# Side-chain substitutions in a nanobody against a Shewanella DUF2057 family protein

The target was a DUF2057 family protein from Shewanella: MNTLLKTALITGLFATLNANATTLAFPDTIKVTGVNGEHNGHSQMVDLQQGQQLIEIQYHDIFAANADDSGAWVKSDPLYLLVKFADEGDYQLELPQIYSEDDAYDFLEQPMLTLRNAQGQGEQVTLMTHHQLMAQLLFAKQ

The starting nanobody, numbered sequentially along its chain, was: QVQLQESGGGLVQAGGSLRLSCAASGSSIIGLVAGWYRQAPGKQREFVAISLSEIIAYAGSVKGRFTISRDNAKNTVYLQMNSLEPEDTAVYYCNVAKGAYEYWGQGTQVTVSA

All structures and binding outcomes reported here came from computational prediction, and none was measured.

## CDR3 at the start of the target helix

The first round tested E102R in the binder's CDR3. The glutamate had rested against target T129 and H131, hydrogen-bonding to T129 and the backbone of H130 and H131, while its own backbone bonded to target D77. With E102R in place, predicted binding fell sharply, and no reliable complex emerged. Target H130 begins a helix, whose exposed amides probably suit a carboxylate better than a long cation. The starting design remained the template, the best design so far.

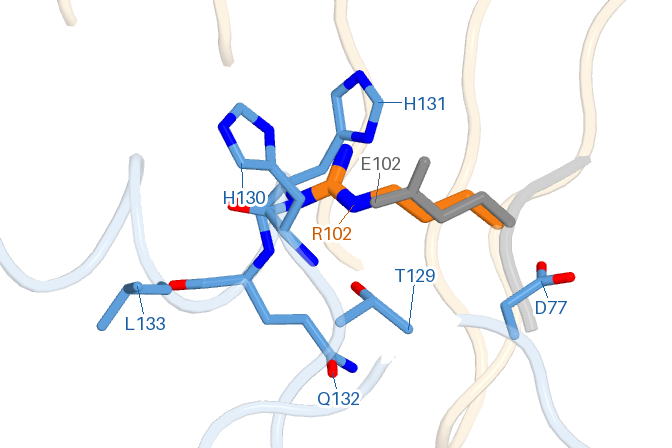
E102R, overlaid on the earlier pose, with the old side chain gray, the new one orange and target residues including D77, T129, H130 and H131 blue. Each close-up shows one of several predicted models, with close polar atoms joined by dashes; the text counts only contacts that most of the models share.

Y101N replaced a binder tyrosine that contacted target K75, S76 and L108 and hydrogen-bonded to the K75 backbone. Taken alone, this variant was predicted to bind far less tightly than the template. It could not be placed with confidence, perhaps because asparagine lacks the ring's reach and surface.

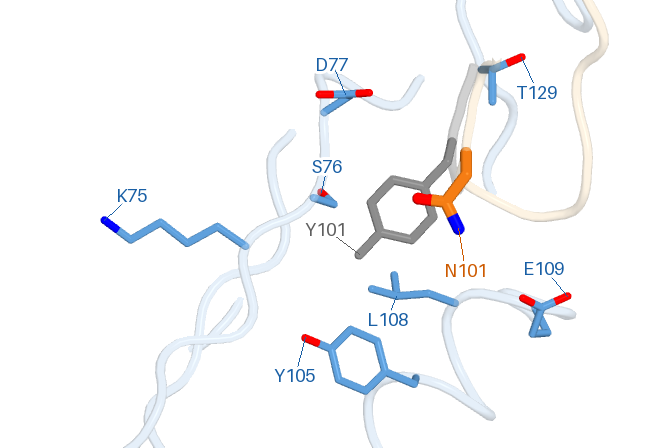
Y101N beside target K75, S76 and L108.

Y101V exchanged the same tyrosine for a small hydrophobic residue. The predicted result was, in short, much worse. The binding geometry was again uncertain, suggesting that hydrophobicity alone could not replace the phenol.

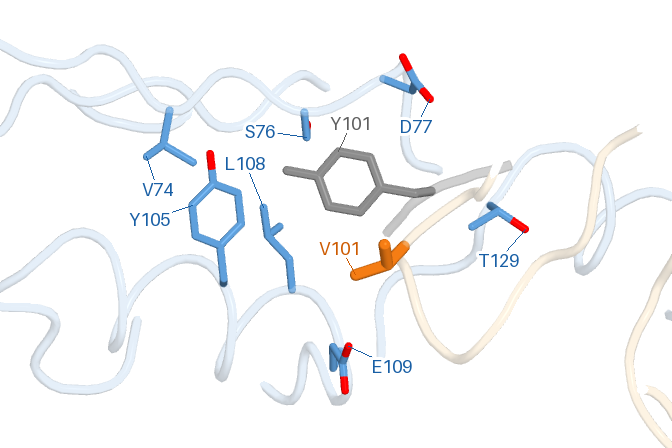
Y101V among target S76, Y105 and L108.

E102N put a shorter, neutral amide where the glutamate had met target T129 and the helix backbone. Introduced into this binder, it was a neutral change for modelled binding and was not adopted. Asparagine kept the interactions with target D77 and T129 but lost those with H130 and H131, so a negative charge appeared dispensable.

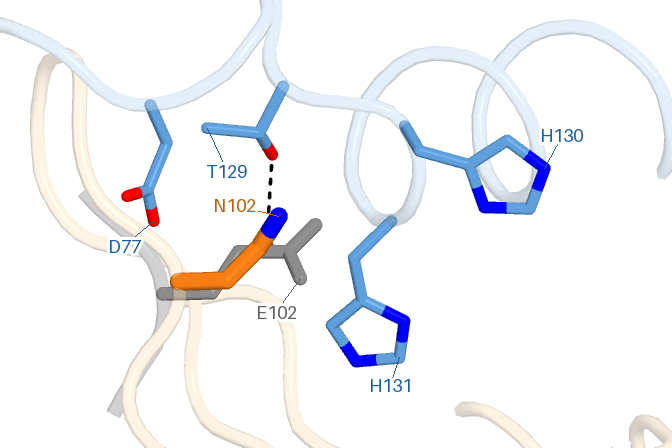
E102N with target D77, T129, H130 and H131.

## CDR2 at the far end of the helix

L52F enlarged a binder leucine that lay against target F139. Predicted binding under this mutation was severely impaired, and no dependable arrangement was obtained. Although aromatic rings often pair well, the space beside F139 may have been too confined for another.

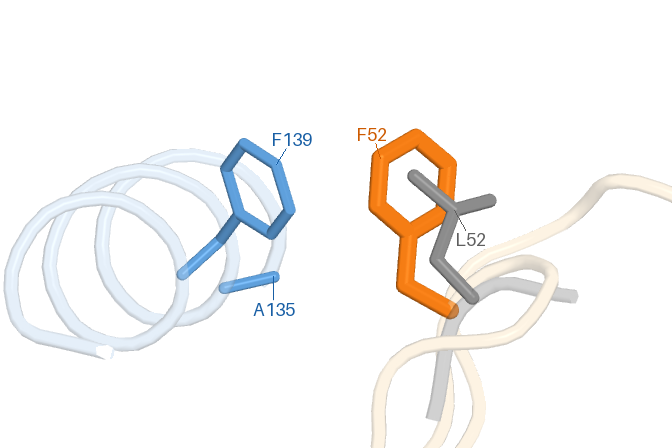
L52F near target A135 and F139.

The next round tested I56L, at a binder position whose backbone hydrogen-bonded to target Q142. With leucine in place, computed binding rose, and the variant became the template. The same backbone bond persisted, so the contacts did not explain the gain.

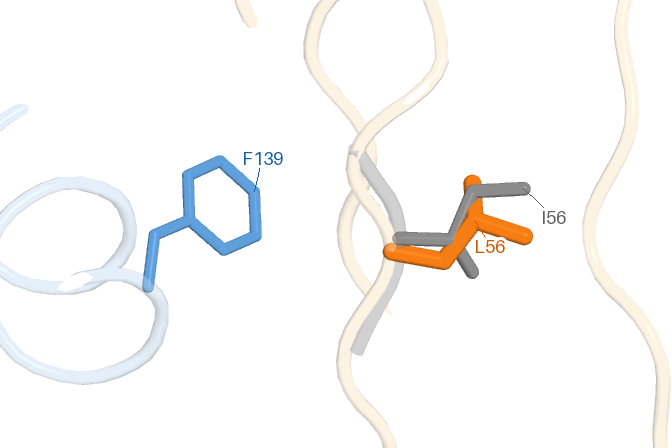
I56L shown with target F139.

## The CDR3 and CDR2 contact patches

G99P altered a CDR3 glycine that only grazed target L108, E109, P111, T129 and Q132. On its own, the mutation was expected to leave binding far weaker than the template's, and it yielded no trustworthy complex. Proline restricts the backbone and removes an amide hydrogen, either of which might have disturbed the loop's shape.

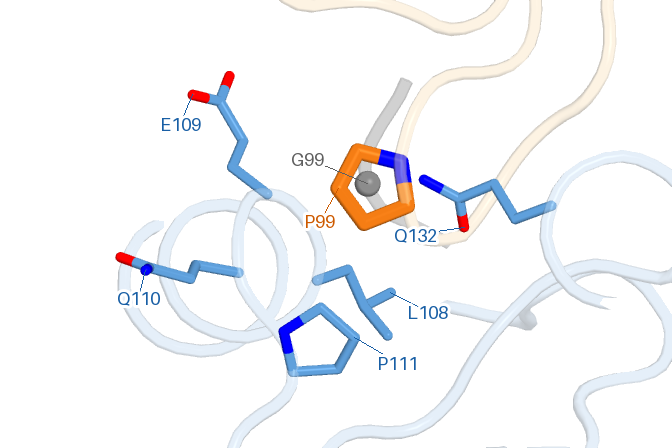
G99P near target L108, E109, P111 and Q132.

E102H placed an imidazole where the binder's glutamate had engaged target T129, H130 and H131. In brief, the prediction was much worse, with no settled binding mode. Alongside the arginine and asparagine results, this suggested a site that accepted compact polar groups but not bulkier or potentially cationic ones.

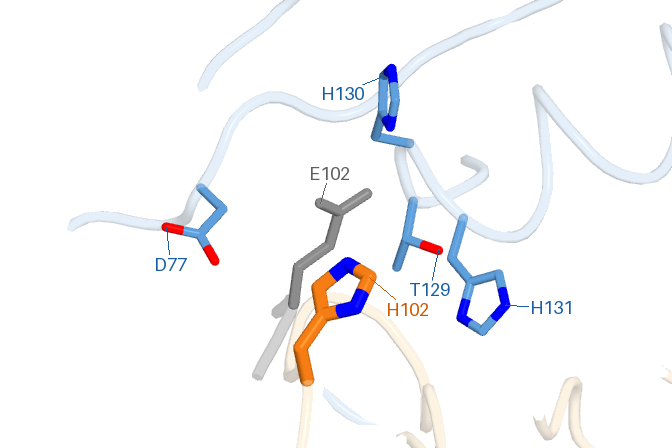
E102H beside target D77, T129, H130 and H131.

A57Y added a large ring to a CDR2 alanine that touched target L138 and F139. In this binder, the mutation was computed to be neutral for binding, and alanine was retained. Tyrosine contacted the same residues, its extra bulk apparently accommodated without benefit.

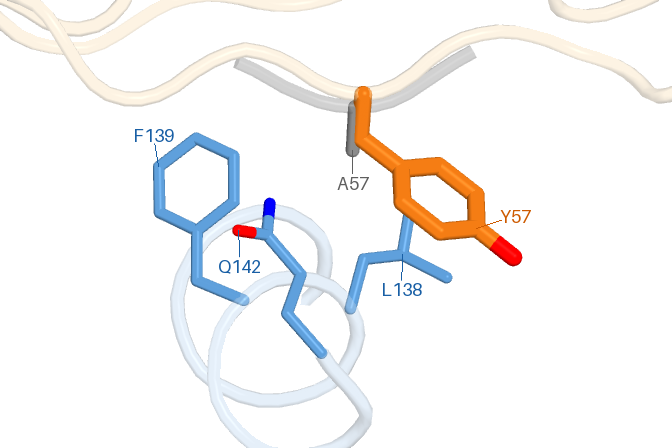
A57Y with target L138, F139 and Q142.

Y101I substituted a branched aliphatic chain for the CDR3 tyrosine lying against target K75, S76 and L108. Modelled binding under Y101I was greatly impaired, and the nanobody's placement was unresolved. Like asparagine and valine, isoleucine presumably could not combine broad packing with a hydrogen bond reaching the K75 backbone.

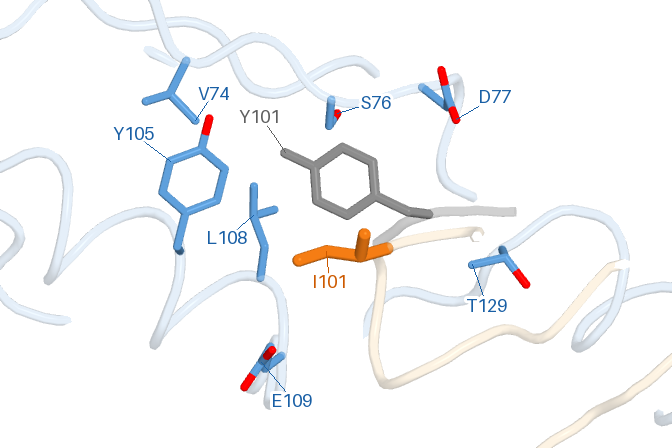
Y101I among target S76, D77, Y105 and L108.

A57M gave the binder alanine beside target L138 and F139 a long, flexible side chain. With methionine in place, predicted binding dropped steeply. The new residue touched L138 but not F139, while binder F47 lost target L138 and binder I50 lost target A135 and F139. Since tyrosine had been tolerated, size alone was an unlikely cause; methionine's shape may instead have displaced the helix from neighbouring binder residues.

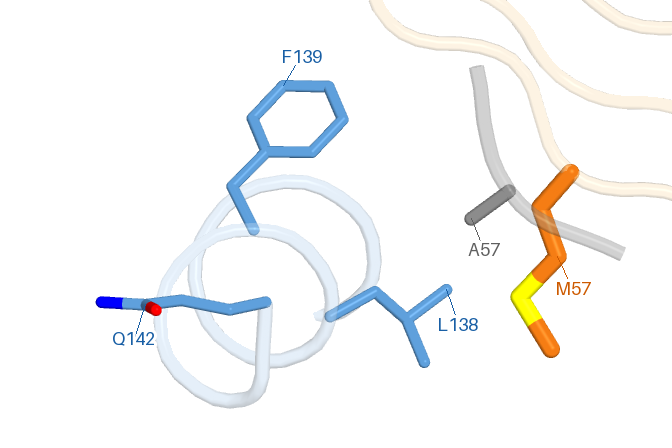
A57M beside target L138, F139 and Q142.

E102D shortened by one methylene the binder residue that bonded to target D77, T129, H130 and H131. The prediction was that this variant would bind more tightly than the template, which it replaced. Aspartate kept the T129 hydrogen bond and the packing against T129 and H131, but not the other bonds. Binder A100 also lost its backbone bond to target D77, and binder Y101 its contacts with target K75. A compact carboxylate may suit the start of the helix, although these contacts did not account for the improvement.

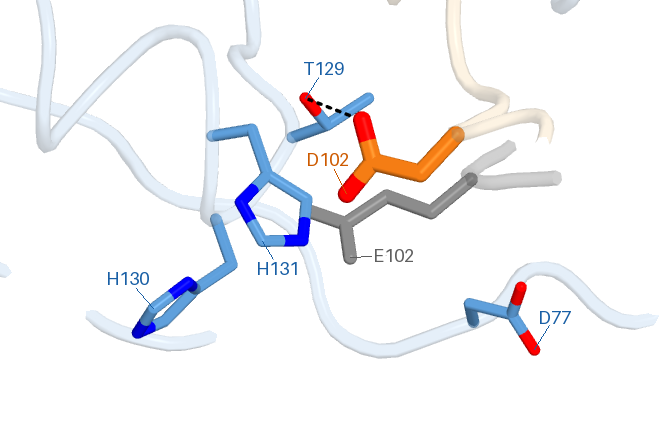
E102D with target D77, T129, H130 and H131.

I55R replaced a CDR2 isoleucine that leaned on target F139. In a word, the predicted outcome was better, and the mutation was carried forward. Arginine still lay against F139 and added a hydrogen bond to its backbone, plausibly because it pairs an aliphatic stem with a donor suited to the free carbonyls at a helix end. In CDR3, A100 regained its bond to target D77 and Y101 its contacts with target K75.

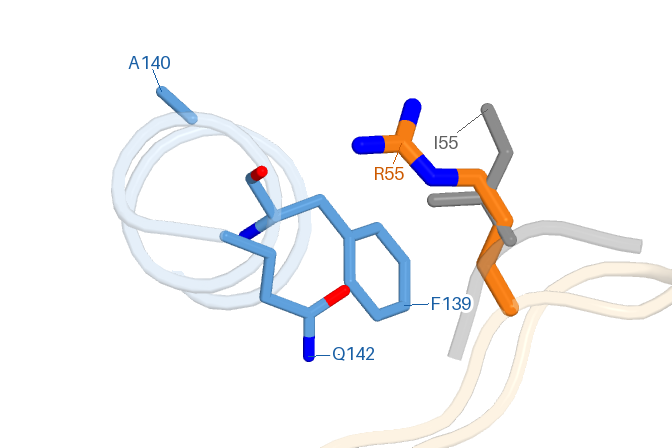
I55R near target F139, A140 and Q142.

L56I restored the binder's original isoleucine at the position whose backbone bonded to target Q142. Introduced into this template, it was a neutral change for predicted binding, and leucine stayed. The bond was unchanged, and the earlier advantage of leucine may have depended on the surrounding sequence.

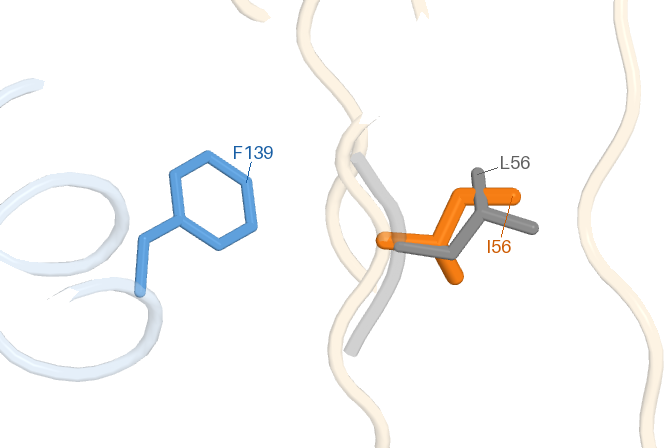
L56I shown with target F139.

## CDR1 and the CDR3 tip

A34V enlarged a CDR1 alanine that made only glancing contact with target H131. Computed binding under A34V was preserved, and the template was left unchanged. Valine was equally peripheral, suggesting that this side chain contributed little to the interface.

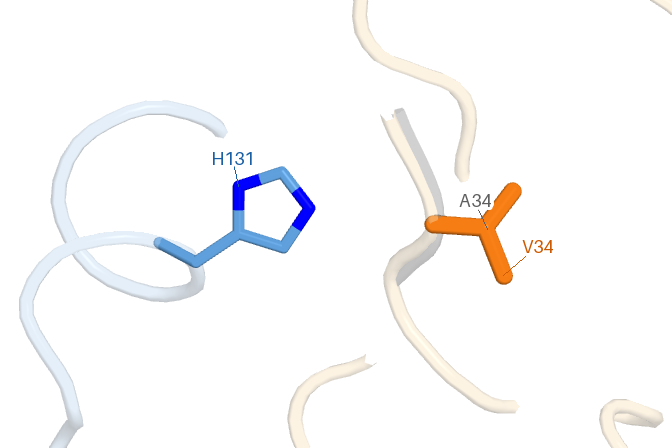
A34V near target H131.

A100F introduced a ring at a binder alanine that nestled against target L79 and L108 and formed main-chain hydrogen bonds with target D77 and L108. With phenylalanine in place, modelled binding fell markedly. The packing and the L108 bond survived, but the D77 bond disappeared, and binder Y101 lost its hold on target K75 and S76. The ring probably pushed the loop away from that segment.

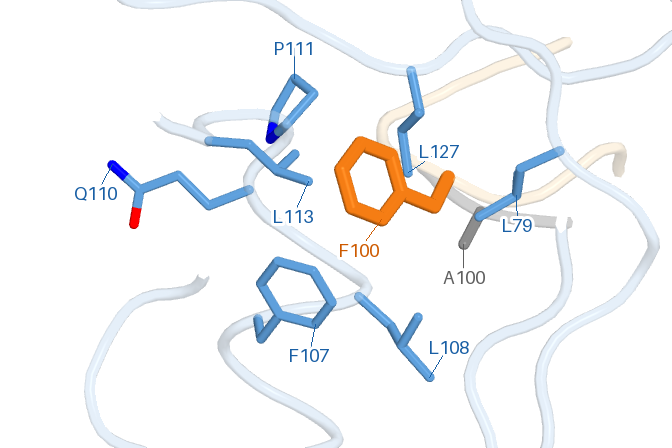
A100F among target L79, F107, L108 and P111.

## The interface as a whole

The best-ranked design carried I55R, L56 from the I56L mutation, and E102D, and was predicted to bind far better than the starting nanobody, with a confidently modelled interface. Its sequence was: QVQLQESGGGLVQAGGSLRLSCAASGSSIIGLVAGWYRQAPGKQREFVAISLSERLAYAGSVKGRFTISRDNAKNTVYLQMNSLEPEDTAVYYCNVAKGAYDYWGQGTQVTVSA

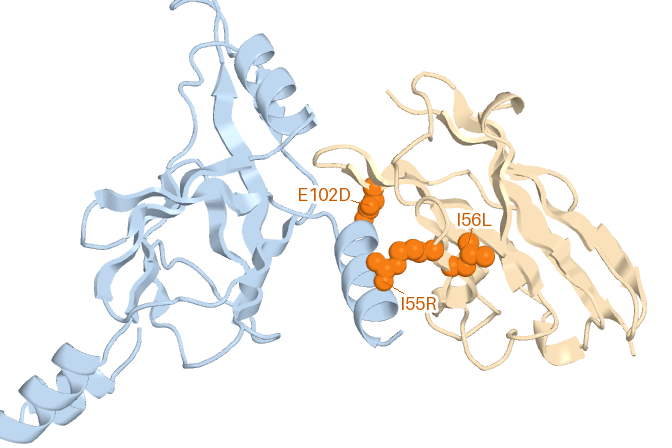
The final complex, with the target pale blue, the binder pale orange and side chains differing from the start as orange spheres.

The predictions favored a binder that engaged both ends of the target helix running from H130 to A140. Near its start, CDR3 was best served by glycine at 99, a small residue at 100 pairing with the backbone of target D77 and L108, tyrosine at 101, and a compact polar residue at 102, preferably aspartate. Binder V33, Y37, N95 and A97 surrounded target H131, and binder F47 and I50 covered the helix's hydrophobic face, although none of these was varied.

At the far end, the models favored leucine at binder position 52 and arginine at 55 against target F139, with alanine or tyrosine at 57. Position 56 bonded through its backbone, with leucine matching or exceeding isoleucine, and position 34 accepted alanine or valine. The predictions argued against phenylalanine at 52 or 100, methionine at 57, proline at 99, asparagine or branched aliphatic residues at 101, and arginine or histidine at 102.